A lysine on the target, a structural protein (possibly just one domain of it), sits cradled between the framework, CDR2 and CDR3 of the starting nanobody.

Target sequence: MAKRKLSSWCKAVRIEMIKRDWGVEELAHAVKMSREYTSSVINGRVYSAPAVKIISDTLNIEETANSLNVE

Starting nanobody: QVQLQESGGGLVQPGGSLRLSCSASGSISNIISVGWYRQALGKQRELVANIYRSGYIYYIDSVKGRFTISRDNAKNMVYLQMNSLKPEDTAVYFCNALVIDRSRPGKLEDYWGQGTQVTVSS

Here is the predicted structure of the unmutated complex.
């Protein structure tokens, strides 16, 4: 199976996490979601408009779809 | 350092209302969210409602439509208006502030108030 293509939003999340020296644990703590769910959203495995909104606000980035599907 | 002080808990009958208040003081410019957790006897502390620095608000499903979180930035206060209270809402309610730790760049710290008891009983 080919590697999953990440949306520009997921890439922006990764960039902000690198800037802050955050792993998934730190992001999950900041957004008050489980580590597993947070990982799924930021890697595009789960689409969740509410989670995208919360993560985008926390990292101060523009929200877009976290997958190749509708926002 | 952030200091949090809750108030407004008490005993109320089912269907009643209470308004919880959380006063924040100290190094409050670094707070990224303020919220309310609750812990019922014998259970783990659970998130109830949260307000992020941007103003976005989250509620758990069991309180949607009944609880309202709000913020007064001029007074450094966060409120939880609890309406249509049920016995299941009985718990100690804690105010939480999530803060970026300036002494450890990129590190997050939780600050907690002492808790305020809410009891819903006939």
């Amino acid at each position: 199976m080919a590697k999953r293509k990440l949306s520009s939003w997921c890439k922006a999340v990764r960039i902000e996490m690198i800037k802050r020296d955050w792993g998934v644990e730190e992001l999950a703590h900041a957004v008050k979601m489980s580590r597993e769910y947070t990982s799924s959203v930021i890697n595009g495995r789960v689409y969740s408009a509410p989670a995208v909104k919360i993560i985008s606000d926390t990292l101060n980035i523009e929200e877009t779809a976290n997958s190749l599907n509708v926002e | 350092q952030v200091q949090l002080q809750e108030s407004g808990g008490g005993l109320v009958q089912p269907g009643g209302s209470l308004r919880l208040s959380c006063s924040a003081s100290g190094s409050i410019s670094n707070i990224i969210s303020v919220g309310w957790y609750r812990q019922a006897l014998g259970k783990q502390r659970e998130l109830v409602a949260n307000i992020y620095r941007s103003g976005y608000i989250y509620y758990i499903d069991s309180v949607k439509g009944r609880f309202t979180i709000s913020r007064d930035n001029a007074k450094n206060m966060v409120y939880l208006q609890m309406n249509s209270l049920k016995p299941e809402d009985t718990a100690v309610y804690f105010c939480n502030a999530l803060v970026i730790d300036r002494s450890r760049p990129g590190k997050l710290e939780d600050y907690w108030g002492q808790g305020t008891q809410v009891t819903v009983s006939s």

That lysine is target Lys32, which hydrogen bonds with binder Asn50 and Asn96 and rests against binder Tyr37 and Leu47. Numbering runs sequentially along each chain, not by an antibody scheme. All structures and binding changes here are computed predictions, not measurements. Each round mutates the working design, the best so far.

## Round 1: Y58N

Binder Tyr58, in CDR2, only grazes target Ile54. Replacing it with asparagine is predicted to weaken binding. No reliable pose emerges, and so slight a contact does not explain the loss.

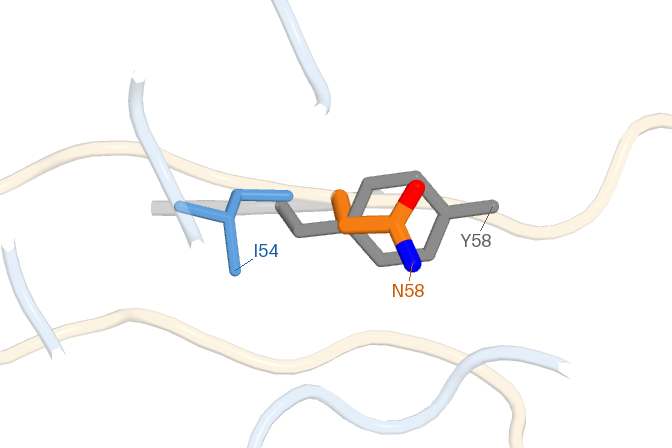
Y58N beside target Ile54, with the old side chain gray, the new one orange and the target blue. The close-ups each come from a single predicted structure, whose polar contacts are dashed; a bond that most other predictions lack is treated as absent in the text.

## Round 2: S33M

Methionine replaces binder Ser33, a CDR1 residue that brushes target Lys32. The mutation is predicted to be damaging. The complex cannot be modelled with confidence; a long side chain may crowd the lysine.

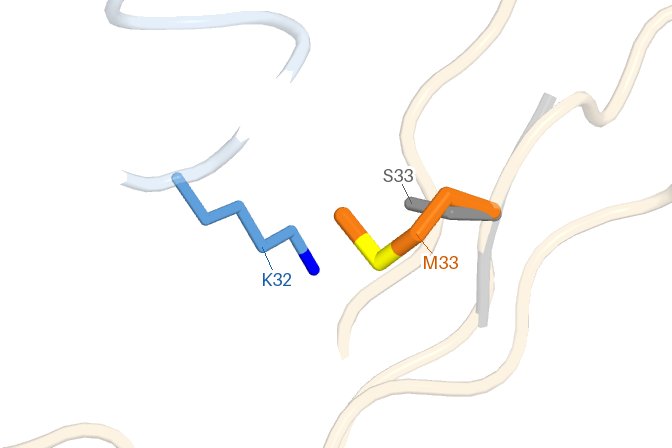
S33M laid onto the earlier pose, near target Lys32.

## Round 3: Y52F

Binder Tyr52, in CDR2, lies against target Val31 and Ile54 and hydrogen bonds to that valine's backbone. Phenylalanine is predicted to be tolerated, without gain, and is not kept. Its ring loses the bond but retains both packing partners and reaches target Lys32, which trades a hydrogen bond with binder Asn50 for one with binder Tyr37. The hydroxyl appears dispensable.

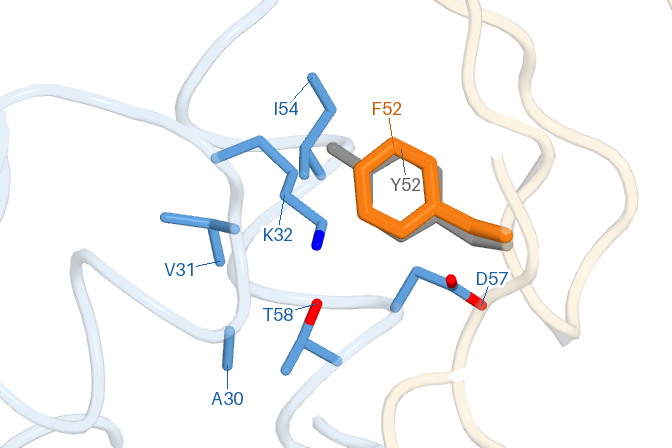
Y52F among target Val31, Lys32 and Ile54.

## Round 4: S33Y

Binder Ser33, at the edge of target Lys32, now becomes tyrosine. This is predicted to diminish binding. The pose is uncertain, and as with methionine, lack of room is a plausible cause.

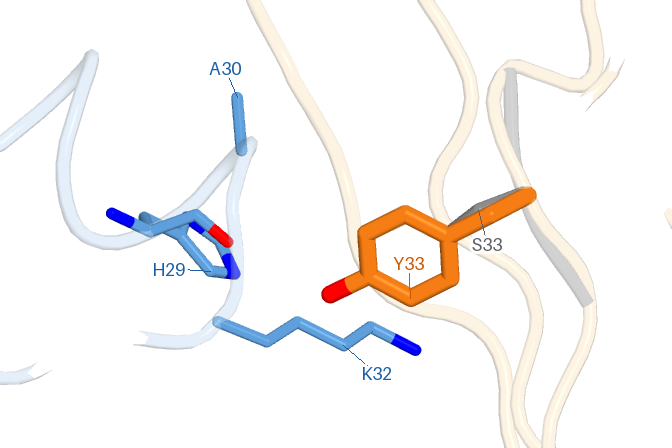
S33Y laid onto the earlier pose, near target His29, Ala30 and Lys32.

## Round 5: Y52R

Arginine takes the place of binder Tyr52 over target Val31 and Ile54. The swap is predicted to weaken binding. It gives no dependable pose, perhaps because a flexible, charged chain covers these nonpolar residues poorly.

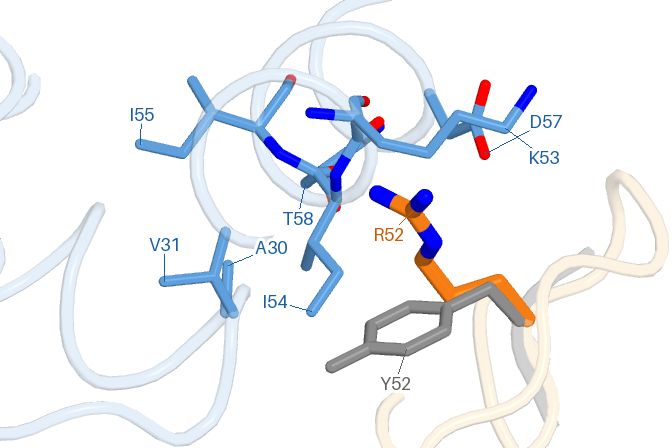
Y52R laid onto the earlier pose, with target Val31, Ile54 and Asp57.

## Round 6: L108W

In CDR3, binder Leu108 nestles against target Trp22 and Ala30. Tryptophan here is predicted to be damaging. Its contacts cannot be assigned confidently, but the indole may be too large for a space that fits leucine.

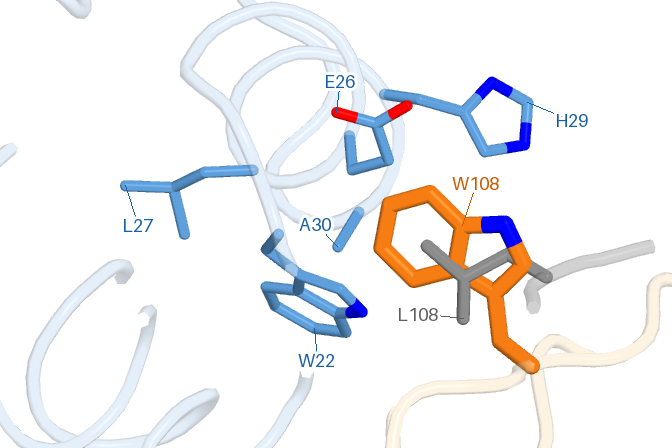
L108W near target Trp22, His29 and Ala30.

## Round 7: G106Y

Binder Gly106, in CDR3, hydrogen bonds through its backbone to target Trp22. Mutating it to tyrosine is predicted to boost binding, and G106Y becomes the working design. The backbone bond survives while the ring settles against target Arg20 and Trp22. Arginine and tryptophan both offer flat faces to an aromatic ring, which likely explains the gain.

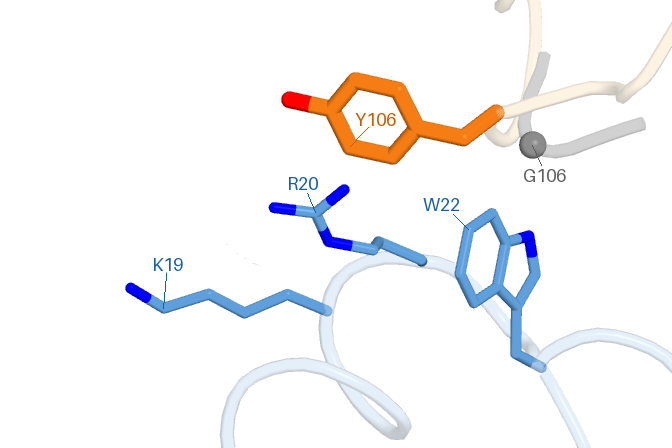
G106Y beside target Lys19, Arg20 and Trp22.

## Round 8: D110S

Serine replaces binder Asp110, the CDR3 residue hydrogen bonded to target His29. The change is predicted to diminish binding sharply. No trustworthy pose remains; serine, shorter and uncharged, is probably a poorer partner for the histidine.

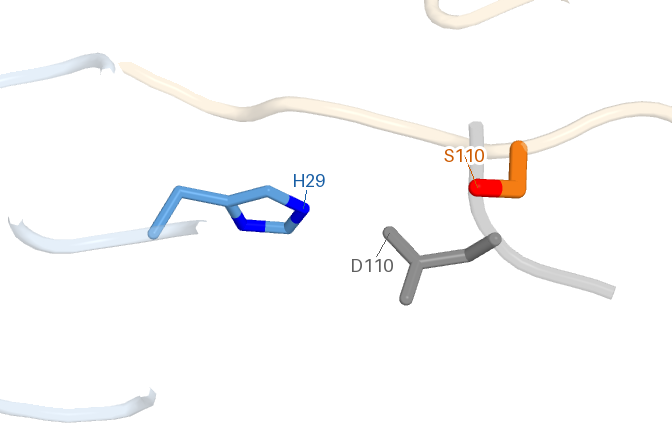
D110S next to target His29.

## Round 9: Y52L

Binder Tyr52, covering target Val31 and Ile54, becomes leucine. This is predicted to weaken binding. The pose is unresolved, and the contrast with phenylalanine suggests that a flat ring matters beyond simple hydrophobicity.

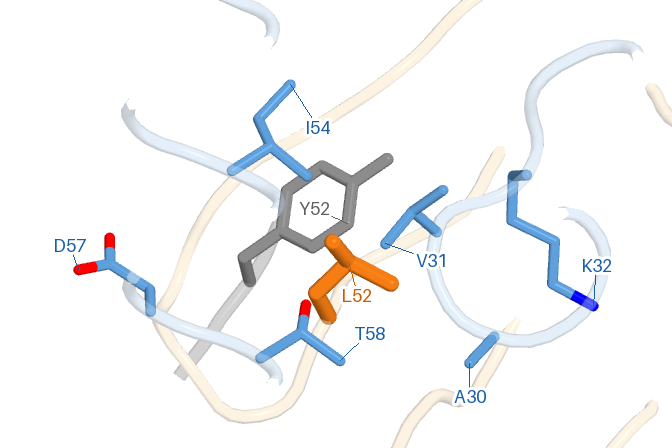
Y52L with target Val31, Lys32 and Ile54.

## Round 10: I32W

Binder Ile32, in CDR1, makes only glancing contact with target Ala30 and Thr58. Tryptophan is predicted to be severely damaging. The variant has no convincing pose. Those light contacts explain little, though the added bulk could distort the loop.

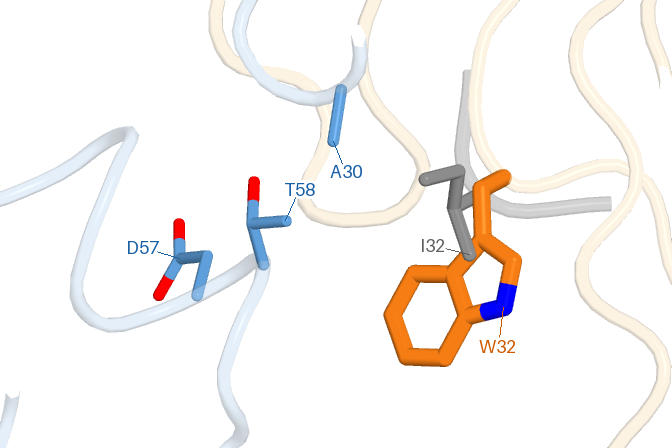
I32W near target Ala30, Asp57 and Thr58.

## Round 11: S103A

Alanine replaces binder Ser103, a CDR3 residue with no lasting target contact. Predicted binding is essentially unchanged, so serine stays. The alanine likewise finds no stable partner on the target.

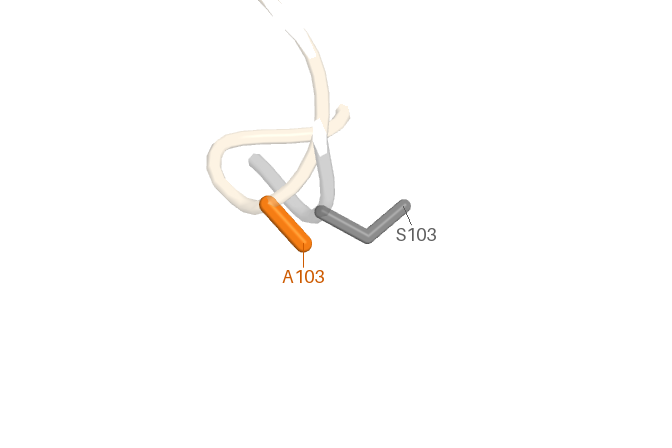
S103A, with no target residue close enough to draw.

## Round 12: Y52Q

Glutamine is substituted for binder Tyr52, the ring on target Val31 and Ile54. It is predicted to diminish binding. No firm pose results; an amide can form hydrogen bonds but presumably cannot replace aromatic packing.

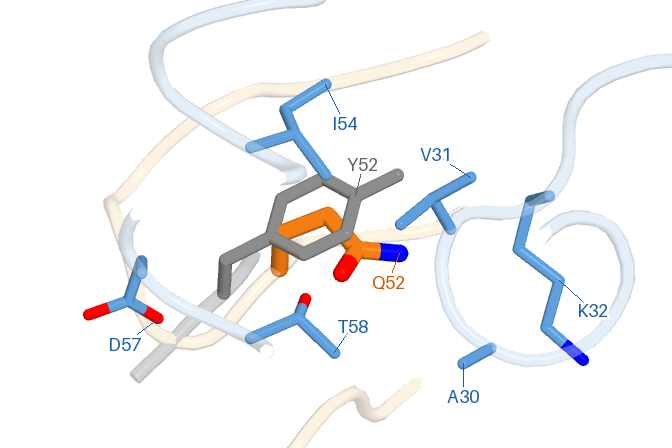
Y52Q facing target Val31, Lys32 and Ile54.

## Round 13: N50Q

Binder Asn50, in CDR2, both leans on target Lys32 and hydrogen bonds to it. Lengthening it to glutamine is predicted to weaken binding greatly. The binder can no longer be placed reliably. Since the amide is retained, exact reach seems to matter.

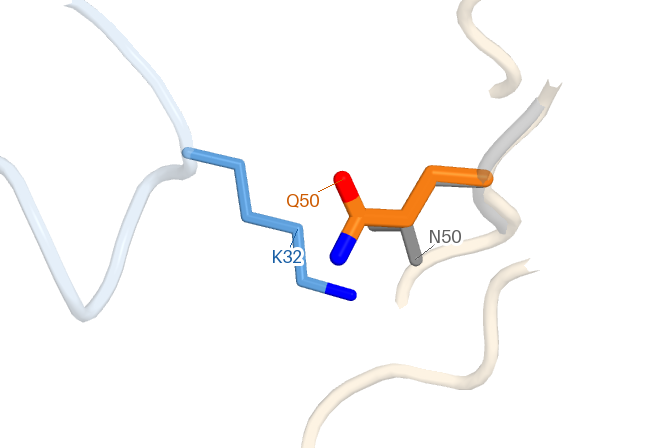
N50Q laid onto the earlier pose, beside target Lys32.

## Round 14: S54I

Binder Ser54, in CDR2, touches target Asp57 and bonds to it through the serine's backbone. Isoleucine is predicted to strengthen binding greatly, making G106Y+S54I the working design.

The new side chain lies across target Lys53, Ile54 and Asp57. Binder Arg53 gains a salt bridge with target Asp57, while binder Tyr106 loses its backbone bond to target Trp22. Broader nonpolar contact with the helix and the new charge pair probably outweigh the lost hydrogen bonding.

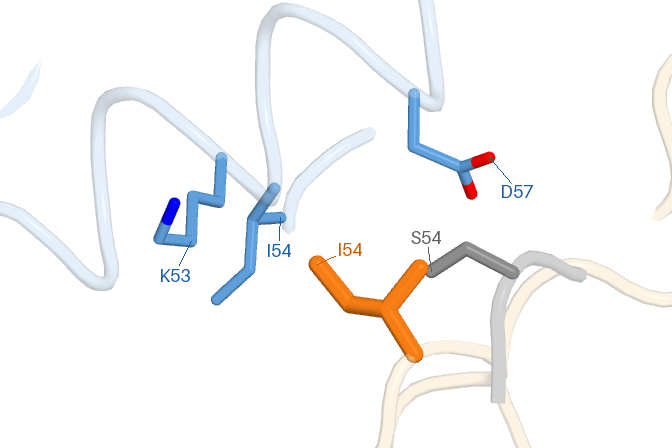
S54I alongside target Lys53, Ile54 and Asp57.

## Round 15: D110T

Binder Asp110, hydrogen bonded to target His29, becomes threonine. The mutation is predicted to be damaging. Threonine merely skims the histidine and the bond is gone. Together with the serine result, this suggests that a short hydroxyl side chain cannot stand in for the carboxylate.

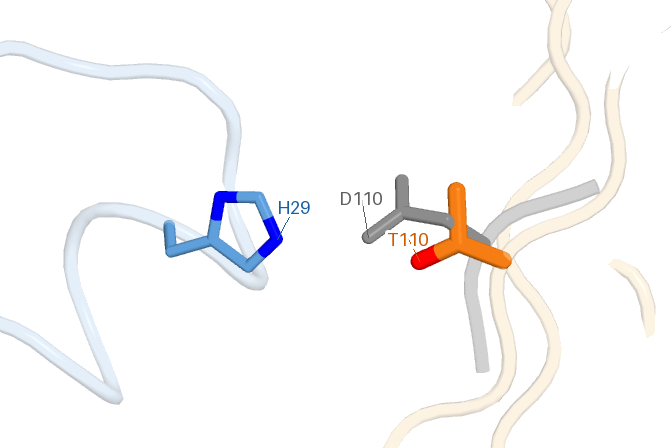
D110T next to target His29.

## Round 16: R53S

Serine replaces binder Arg53, the CDR2 residue salt-bridged to target Asp57. This is predicted to diminish binding substantially. No credible pose is found, plausibly because serine has neither the charge nor the length for that pairing.

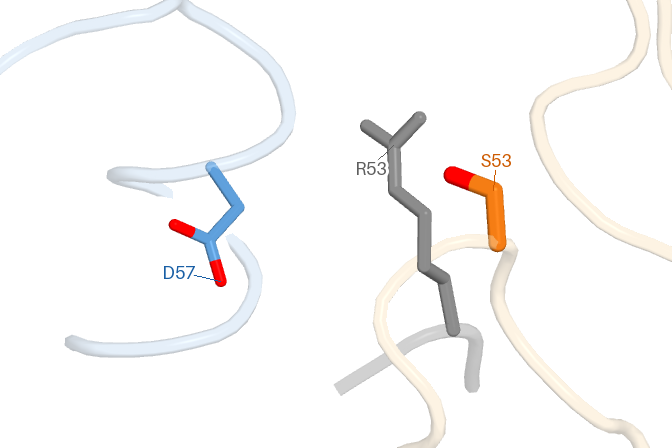
R53S near target Asp57.

## Round 17: S33D

In the working design, binder Ser33 now hydrogen bonds to target Lys32. Aspartate is predicted to weaken binding. It does contact the lysine and form a salt bridge, so the contacts alone do not explain the result. Enclosing a larger, charged group may cost more than the bridge returns.

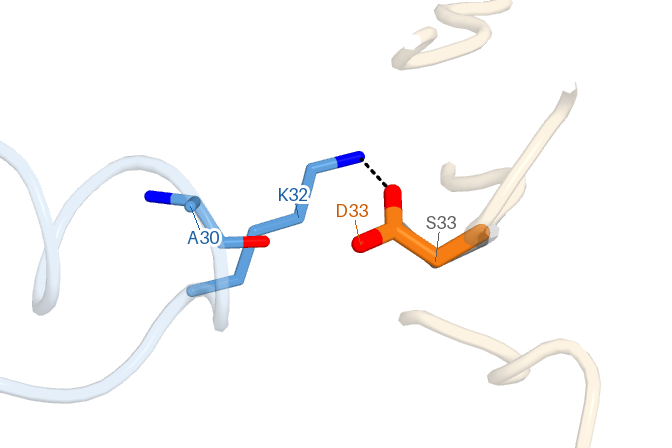
S33D beside target Ala30 and Lys32.

## Round 18: S103A

Binder Ser103, still without a persistent target contact, again becomes alanine, now on G106Y+S54I. This time the mutation is predicted to be advantageous and is kept. Alanine makes no steady contact either, so the interface offers no explanation for the difference from round 11.

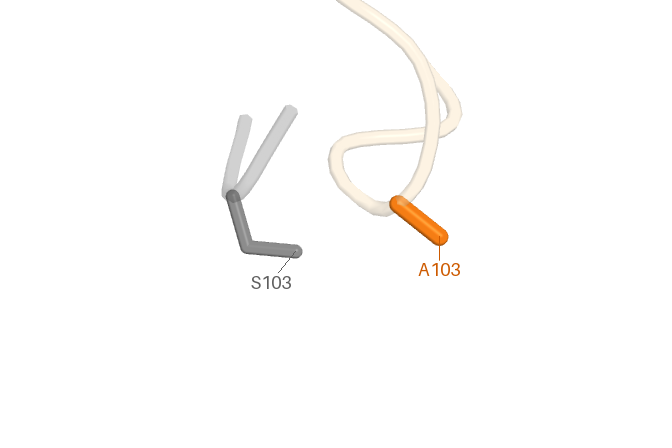
S103A with the old binder laid onto the new pose and no target residue close enough to draw.

## What this target wants

The best design is S54I+S103A+G106Y. It is predicted to bind far more strongly than the starting nanobody, with moderate confidence in its modelled interface.

Final nanobody: QVQLQESGGGLVQPGGSLRLSCSASGSISNIISVGWYRQALGKQRELVANIYRIGYIYYIDSVKGRFTISRDNAKNMVYLQMNSLKPEDTAVYFCNALVIDRARPYKLEDYWGQGTQVTVSS

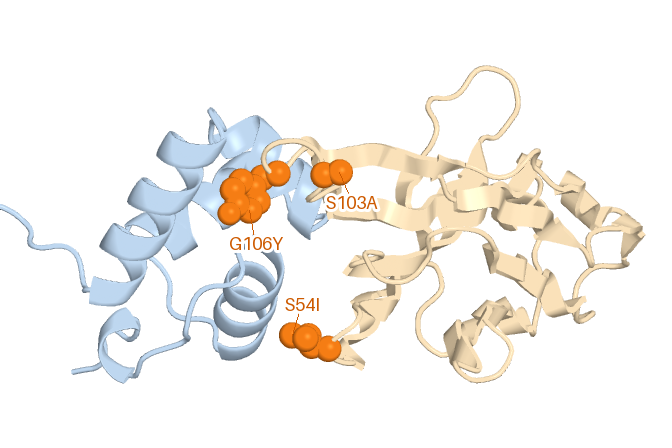
The whole final complex, target pale blue and binder pale orange, with side chains that differ from the start as orange spheres.

Around target Lys32, the predictions favor compact, neutral hydrogen-bonding residues: binder Ser33 and Asn50, supported by the untested Asn96 and Tyr37. Over target Val31 and the helix bearing Lys53, Ile54 and Asp57, they favor an aromatic ring at binder position 52, arginine at 53 and nonpolar isoleucine at 54. In the binder's CDR3, they favor Tyr106 against target Arg20, Leu108 against target His29 and Ala30, and Asp110 bonded to that histidine. Alanine at binder position 103 helps only in the background containing S54I.

The predictions argue against extra bulk at binder positions 32, 33, 50 and 108, a negative charge at 33, nonaromatic residues at 52, asparagine at 58, and giving up the charged side chains at 53 and 110.